User: What is the target, and where is its site?

Model: It is a DRBM domain-containing protein from the fungus Colletotrichum, possibly just one domain of it. The site lies mainly on its strands, with neighboring loops and part of a helix.

User: Here are the sequences.

Target: MSASSYNSQAGTWQERLKDACREANIHPPVFQIVSDRRGGRTAWSSRVTVHGRTLSARFWYDGKNINNAKEDAAEMALNYLTGSNPSWSGSYKST

Starting minibinder, 93 residues: ARQQQQQQNDDLEDIRILQQQQQENLRAIRQHPGNPEAVKQYQSYNQYIQQFIRAIQSGGPPPPPPPPAPADDRWWRRADDDDDDDDDELLLD

Predicted starting complex, target first:
Amino acid sequence: MSASSYNSQAGTWQERLKDACREANIHPPVFQIVSDRRGGRTAWSSRVTVHGRTLSARFWYDGKNINNAKEDAAEMALNYLTGSNPSWSGSYKST
Amino acid sequence: ARQQQQQQNDDLEDIRILQQQQQENLRAIRQHPGNPEAVKQYQSYNQYIQQFIRAIQSGGPPPPPPPPAPADDRWWRRADDDDDDDDDELLLD
């Protein structure tokens, strides 16, 4: 029974973004984490630079959720790329 | 005194996060050696991280936070519980 289809891609907006940049023949994405230490508790977020543009995650996260910050930023960047080229969003063709 | 210990624990956790990011950046450089601009960006970012870690360890001034907090949206703490919108809409009914 090989039904363990754990989508390792399920939390992989970052991998999909890397693949989209390669398919578009542009520089791979560069992720940065950012922090805000105001108020005594560090809040973390992420931004990613794609094709000369920097896109930011929508939310700030605790440090234990920093990977969610990167996924958030990657989702925003992938949405940016698919808005510029709908064929990158995969199969949502106008058939 | 107890609050100082909690601050030290928070600082150690921040350093651990930053060190983990440095290792991820080094892996990214190895996976994309044909892109010198990305390599330069990762290297500059690792230098920034190193300065951040030193500031935490020595109590020096931290580097300035470059990203602006969302100006009017105070929803930055929406994820203080843990992303409970896990996308049950996976079924998207």
């Amino acid at each position: 029974m090989s039904a363990s289809s754990y989508n390792s891609q399920a939390g992989t907006w970052q991998e999909r973004l890397k693949d989209a940049c390669r398919e578009a023949n542009i520089h791979p994405p560069v992720f940065q984490i950012v922090s805000d230490r105001r108020g005594g508790r560090t809040a973390w977020s992420s931004r990613v630079t794609v094709h000369g543009r920097t896109l930011s995650a929508r939310f700030w996260y605790d440090g234990k959720n920093i990977n969610n910050a990167k996924e958030d930023a990657a989702e925003m960047a992938l949405n940016y790329l698919t808005g510029s080229n709908p064929s990158w969003s995969g199969s949502y063709k106008s058939t | 005194a107890r609050q100082q210990q909690q601050q030290q624990n928070d600082d150690l956790e921040d350093i651990r996060i930053l060190q983990q990011q440095q290792q991820e950046n080094l892996r990214a450089i190895r996976q994309h050696p044909g892109n010198p601009e990305a390599v330069k960006q990762y290297q500059s970012y690792n230098q920034y991280i190193q300065q951040f870690i030193r500031a935490i360890q020595s109590g020096g001034p931290p580097p300035p936070p470059p990203p602006p907090a969302p100006a009017d949206d105070r929803w930055w703490r929406r994820a203080d519980d843990d992303d409970d919108d896990d996308d049950d809409e996976l079924l998207l009914d």

How do they fit together?

Model: All structures and outcomes here are computed, with each effect reflecting how a predicted interface is rated, not a measurement. The binder has two helices and a long tail. Its first helix meets target Arg37, Trp44 and Lys70, and its second lies along the stretch from target Val30 to Arg37. Each trial mutates the binder and is compared with the baseline, the best design so far.

User: What does I56F+R78Y+D81F do?

Model: Computed binding goes down, so the baseline stays. Binder Ile56, in the second helix, only grazes target Arg37, and the two tail positions have no lasting contact. The variant has no reliable pose, leaving the cause unclear.

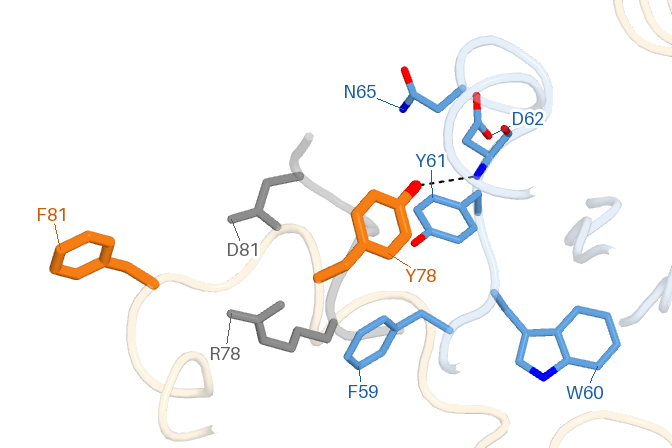
R78Y+D81F near target Phe59, Trp60 and Tyr61, with old side chains gray, new ones orange and target residues blue. These views use one predicted model apiece and draw its polar contacts as dashes; a bond that most other predictions lack is treated as absent in the text.

User: And I49Y+D72L+D73E?

Model: Computed binding goes up sharply, making this the baseline. In the second helix, Ile49 had no stable contact, whereas Tyr49 rests against target Ile33 and hydrogen-bonds to its backbone. Tail residue Leu72 gains contact with target Arg38, while Glu73 stays free. As the pose moves, binder Tyr45 trades its bond to the Ile33 backbone for one to target Gln32 and touches Phe31. Tyrosine's ring and hydroxyl plausibly suit an exposed strand, though no mutation is isolated.

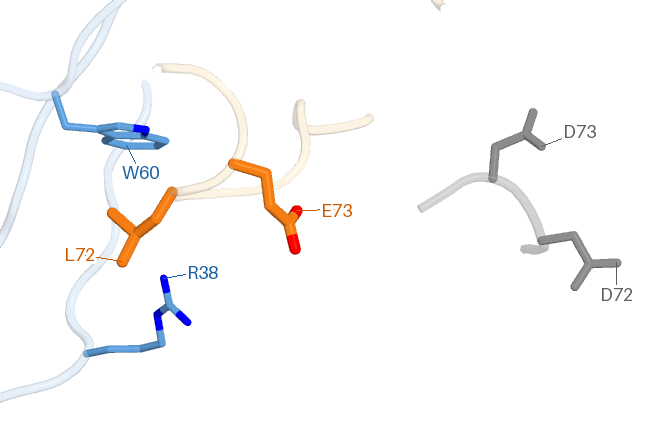
D72L+D73E with target Arg38 and Trp60, the old binder overlaid on the new pose.

User: What about E13L+I17L+D88E?

Model: The calculation disfavors it. In the first helix, Leu17 keeps Ile17's contact with target Gly63 but exchanges Trp44 for Ile66. Position 13 remains marginal and 88 remains free. Losing contact with the tryptophan's broad ring may be the cost.

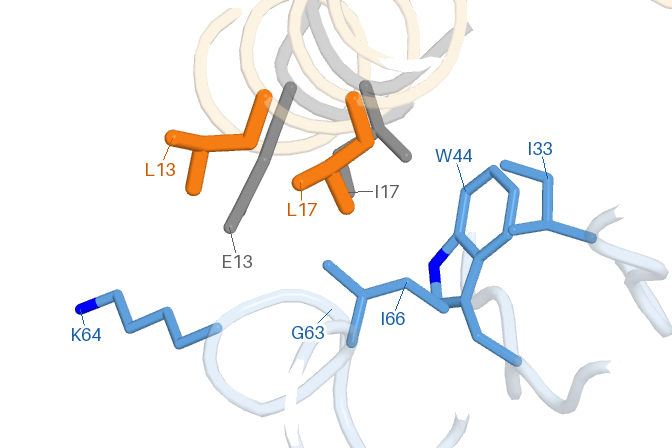
I17L+E13L with target Trp44, Gly63, Lys64 and Ile66.

User: D82Y alone?

Model: Computed binding is about unchanged, and the baseline stands. Neither side chain at this tail position holds on to the target.

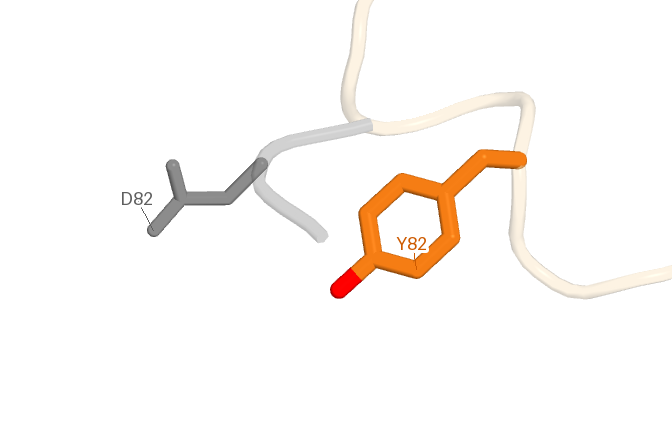
D82Y, the old binder overlaid on the new pose, with no target residue close enough to draw.

User: How does L18F+Q41I+D82Y fare?

Model: It is expected to help and becomes the baseline. In the first helix, Leu18 touched target Trp44, while Phe18 also reaches Ile33 and Ser35. In the second, Ile41 only brushes target Val30, which Gln41 lay against. Since D82Y alone changed little, the larger ring filling space over the strands is the likeliest explanation, although Q41I may contribute.

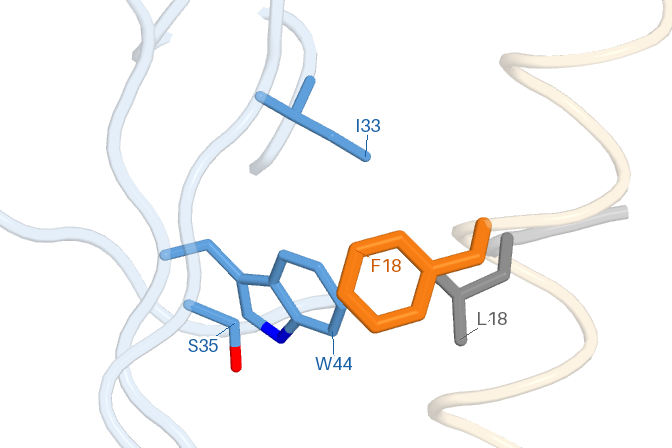
L18F with target Ile33, Ser35 and Trp44.

User: What happens with E24R+Y49W+Y82Q?

Model: Computed binding drops steeply, and no dependable pose emerges. Glu24, in the first helix, formed a salt bridge with target Lys70, which arginine would be expected to repel. Trp49 is bulkier than tyrosine and lacks the hydroxyl suited to the target's Ile33 backbone. Either could matter, while position 82 had no contact to lose.

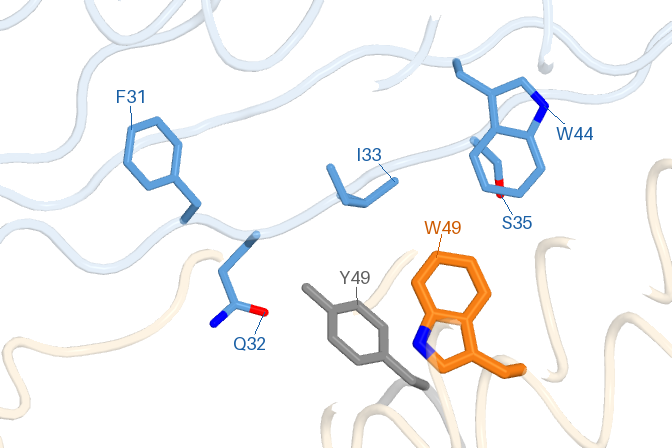
Y49W with target Gln32, Ile33 and Trp44.

User: And D14W+I17Y+W75V?

Model: This is strongly disfavored by the calculation, with the pose uncertain. Asp14, in the first helix, paired with target Arg37, hydrogen-bonded to Thr42 and touched Trp44, which binder Ile17 also contacted. Two large rings may crowd this area, and the negative charge is gone. Tail residue Trp75 had no regular partner.

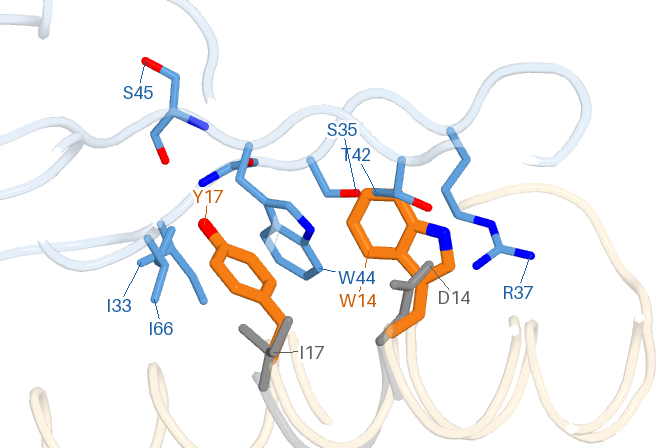
D14W+I17Y overlaid on the earlier pose, with target Arg37, Thr42 and Trp44.

User: W75Y+A79G+Y82L?

Model: The calculation is essentially indifferent. All three lie in the tail, and although Tyr75 picks up target His27, that brings no clear gain. The baseline is kept.

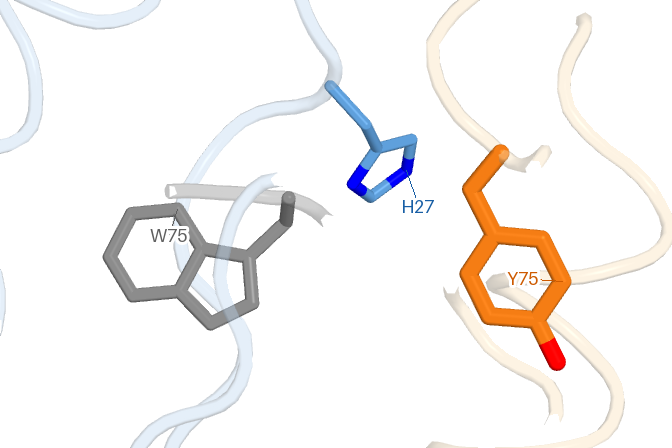
W75Y with target His27, the old binder overlaid on the new pose.

User: What does D14E+E24D+L92N do?

Model: It is expected to hurt. Glu14 and Asp24 keep the salt bridges to target Arg37 and Lys70, but Glu14 hydrogen-bonds to Ser35 instead of Thr42. The pose changes, and binder Phe52 and Ile56 lose contact with Arg37. Tail position 92 stays free. Side-chain length may therefore matter as well as charge.

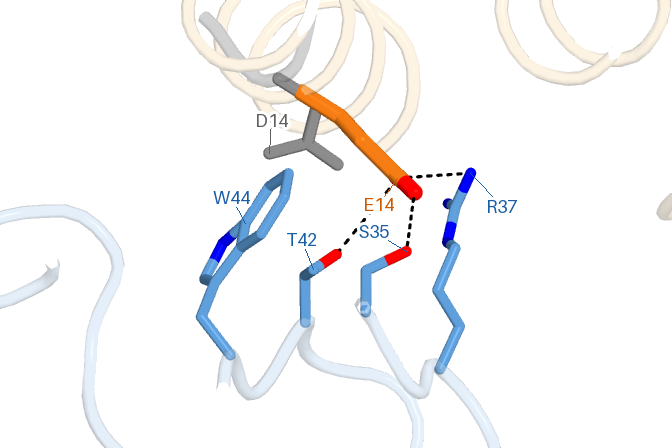
D14E with target Ser35, Arg37, Thr42 and Trp44.

User: How about F18Q+Y42H+Y45R?

Model: Computed binding falls a long way, and the binder cannot be placed reliably. Phe18 covered target Ile33, Ser35 and Trp44. In the second helix, Tyr42 and Tyr45 lay on target Val30, with Tyr45 also bonding to Gln32. More polar replacements probably cover these surfaces poorly, though their separate effects are unknown.

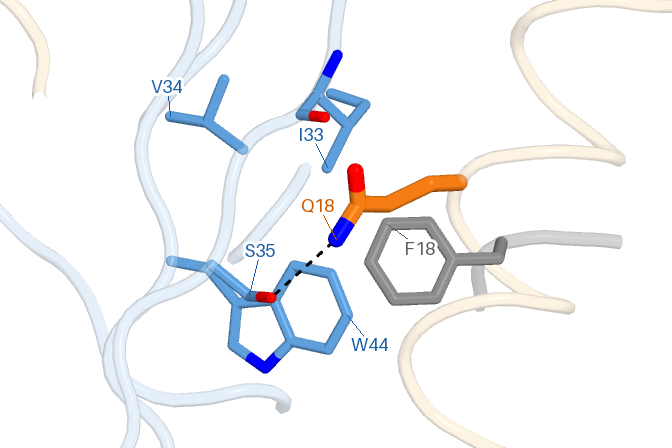
F18Q with target Ile33, Ser35 and Trp44.

User: D85L?

Model: Computed binding holds about level, so nothing is carried forward. This tail position has no stable contact before or after, though binder Trp76 now touches target His27.

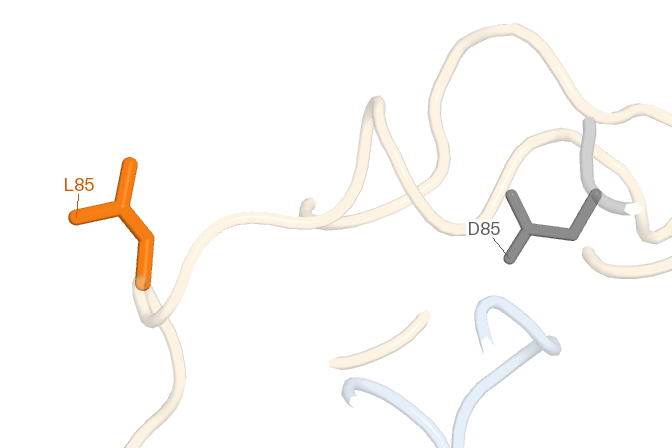
D85L, the old binder overlaid on the new pose, with no target residue within drawing range.

User: And D11A+I17V+A38P?

Model: This is expected to hurt badly, and it yields no trustworthy pose. Ala11, in the first helix, cannot make Asp11's salt bridge to target Arg37. Val17 offers less surface than isoleucine to target Trp44 and Gly63. Proline could distort the second helix where Ala38 met target His27. Any of these might contribute.

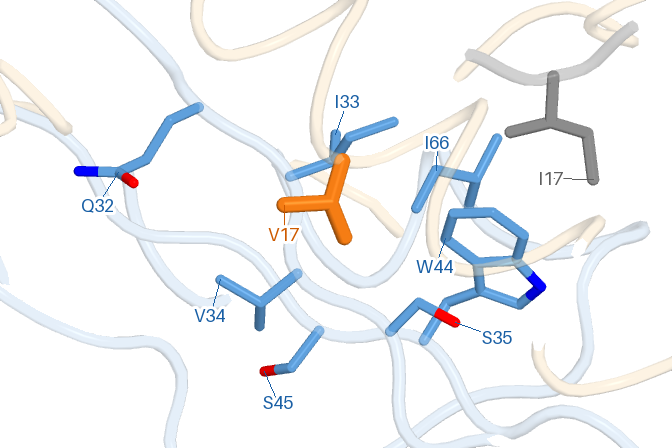
I17V overlaid on the earlier pose, with target Ile33, Trp44 and Ile66.

User: What about D11Y+D81N+D84S?

Model: The calculation strongly disfavors it. Tyr11 lies against target Arg37 but cannot form the salt bridge, and binder Phe52 and Ile56 lose that arginine too. The tail positions remain free, so the missing charge at 11 is the main suspect, consistent with the alanine variant.

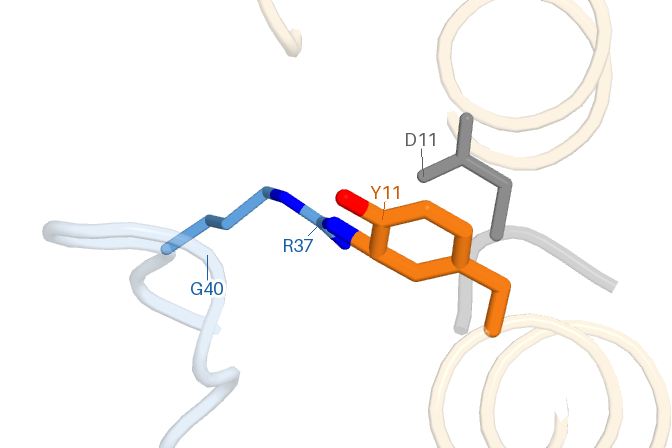
D11Y with target Arg37 and Gly40.

User: D14E+D85S+L91F?

Model: Computed binding goes down. Glu14 retains the salt bridge to target Arg37 and bonds to both Ser35 and Thr42, yet binder Phe52 and Ile56 again come away from Arg37. Neither tail mutation makes contact. The longer acid may disturb the packing around that arginine.

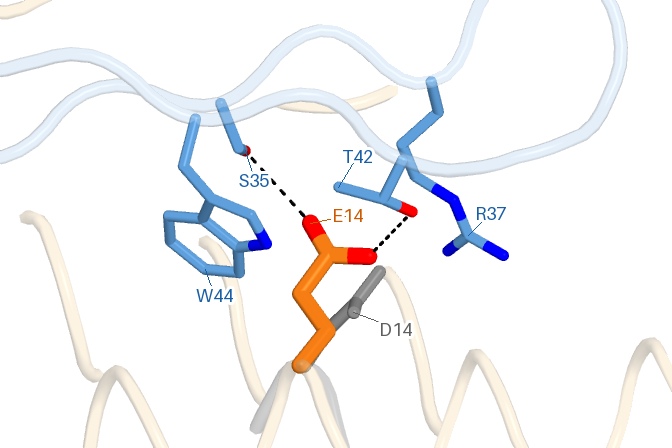
D14E with target Ser35, Arg37, Thr42 and Trp44.

User: How does D14H+A79D+D88N compare?

Model: It is disfavored by the calculation. His14 fits against target Arg37, Thr42 and Trp44 and bonds to Ser35, but the salt bridge disappears, as does the contact of binder Phe52 and Ile56 with Arg37. With both tail positions unengaged, histidine seems a poor substitute for the short acid.

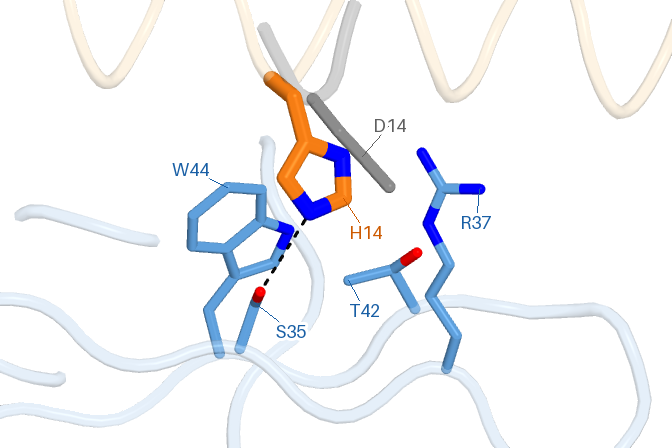
D14H with target Ser35, Arg37, Thr42 and Trp44.

User: And D14T+Q21F+D85E?

Model: Computed binding goes down heavily, with no settled pose. Thr14 is small but lacks the charge to pair with target Arg37. Phe21, in the first helix, cannot reproduce Gln21's hydrogen bond to target Lys70 and may crowd Ile33. Position 85 had no partner, so the helix mutations are the likelier causes.

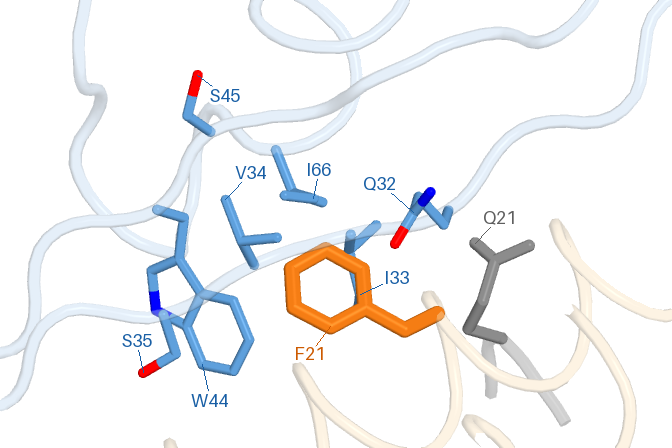
Q21F overlaid on the earlier pose, with target Ile33, Trp44 and Ile66.

User: W75Y+Y82D+D84E?

Model: There is no appreciable change in computed binding, and the baseline remains. None of these tail residues engages the target consistently, including Tyr75 this time.

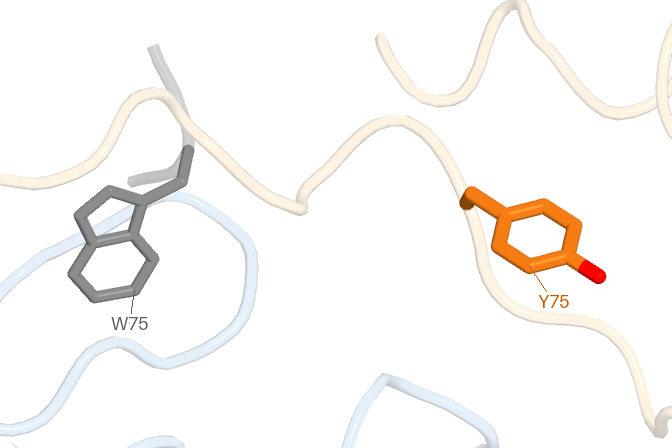
W75Y, the old binder overlaid on the new pose, with no target residue near enough to show.

User: What does A69Q do?

Model: Computed binding goes up, giving a new baseline. Ala69, in the tail, had no lasting contact. Gln69 rests on target Thr49 and forms a backbone hydrogen bond with Thr54, while binder Asp14 loses its packing against target Thr42 but keeps the hydrogen bond. This mutation is isolated, and the longer side chain may help secure the tail against the strands.

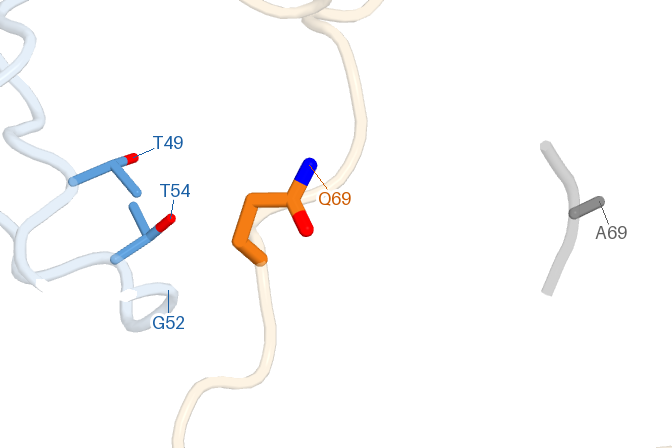
A69Q with target Thr49, Gly52 and Thr54, the old binder overlaid on the new pose.

User: What about D14Y+F52Q+P65D?

Model: It is expected to hurt a great deal. Tyr14 bonds to target Ser35 but gives up the Arg37 salt bridge and the Thr42 hydrogen bond. Gln52 loses Phe52's contacts with target Ser35 and Arg37, and Asp65 loses those of tail residue Pro65 with Val34 and Arg47. Binder Gln7, Phe18 and Asn25 also shed contacts as the pose moves, so the blame cannot be assigned to one mutation.

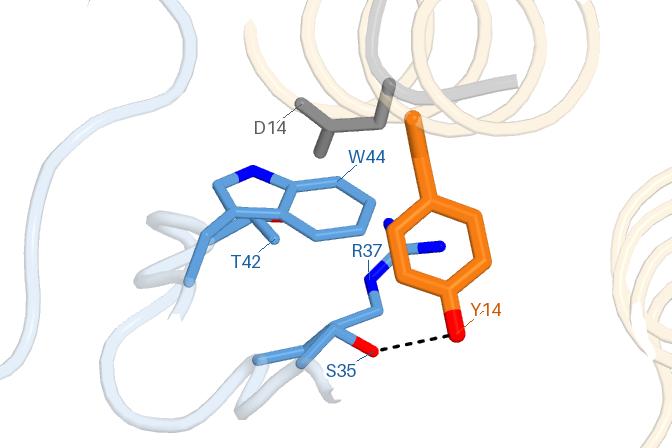
D14Y with target Ser35, Arg37, Thr42 and Trp44.

User: Which design comes out best overall?

Model: The one carrying L18F+Q41I+I49Y+A69Q+D72L+D73E+D82Y. Its computed binding is far above the starting design's, and its interface is predicted with confidence.

Final sequence: ARQQQQQQNDDLEDIRIFQQQQQENLRAIRQHPGNPEAVKIYQSYNQYYQQFIRAIQSGGPPPPPPPPQPALERWWRRADDYDDDDDDELLLD

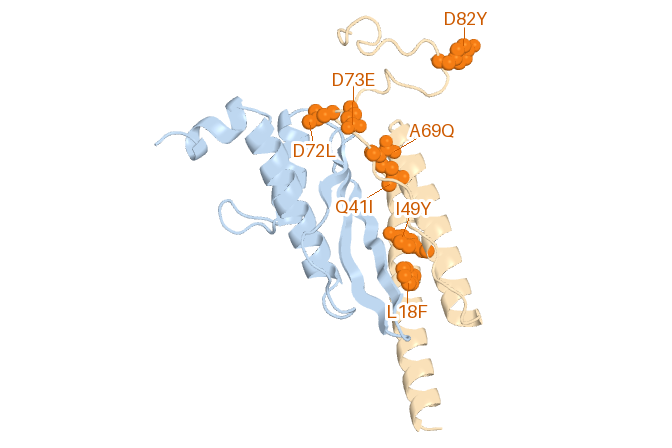
The final complex, target pale blue and binder pale orange, with side chains that differ from the start as orange spheres.

User: So what does this target want from a binder?

Model: The predictions favor acids at binder positions 11 and 14 facing target Arg37, with aspartate preferred at 14, and Glu24 opposite target Lys70. They favor Ile17 and Phe18 over target Trp44, Tyr49 bonding to the target's Ile33 backbone, Tyr42 and Tyr45 along the same strand, and Phe52 and Ile56 against target Arg37. In the tail, Pro65 and Gln69 lie against the strands, while changes from position 75 onward made on their own have little effect.

The predictions argue against removing those acids, enlarging position 14, putting a positive charge opposite Lys70, or swapping the interface aromatics for more polar residues. Only Gln69's benefit is isolated, so the other preferences are inferred from contacts and grouped mutations.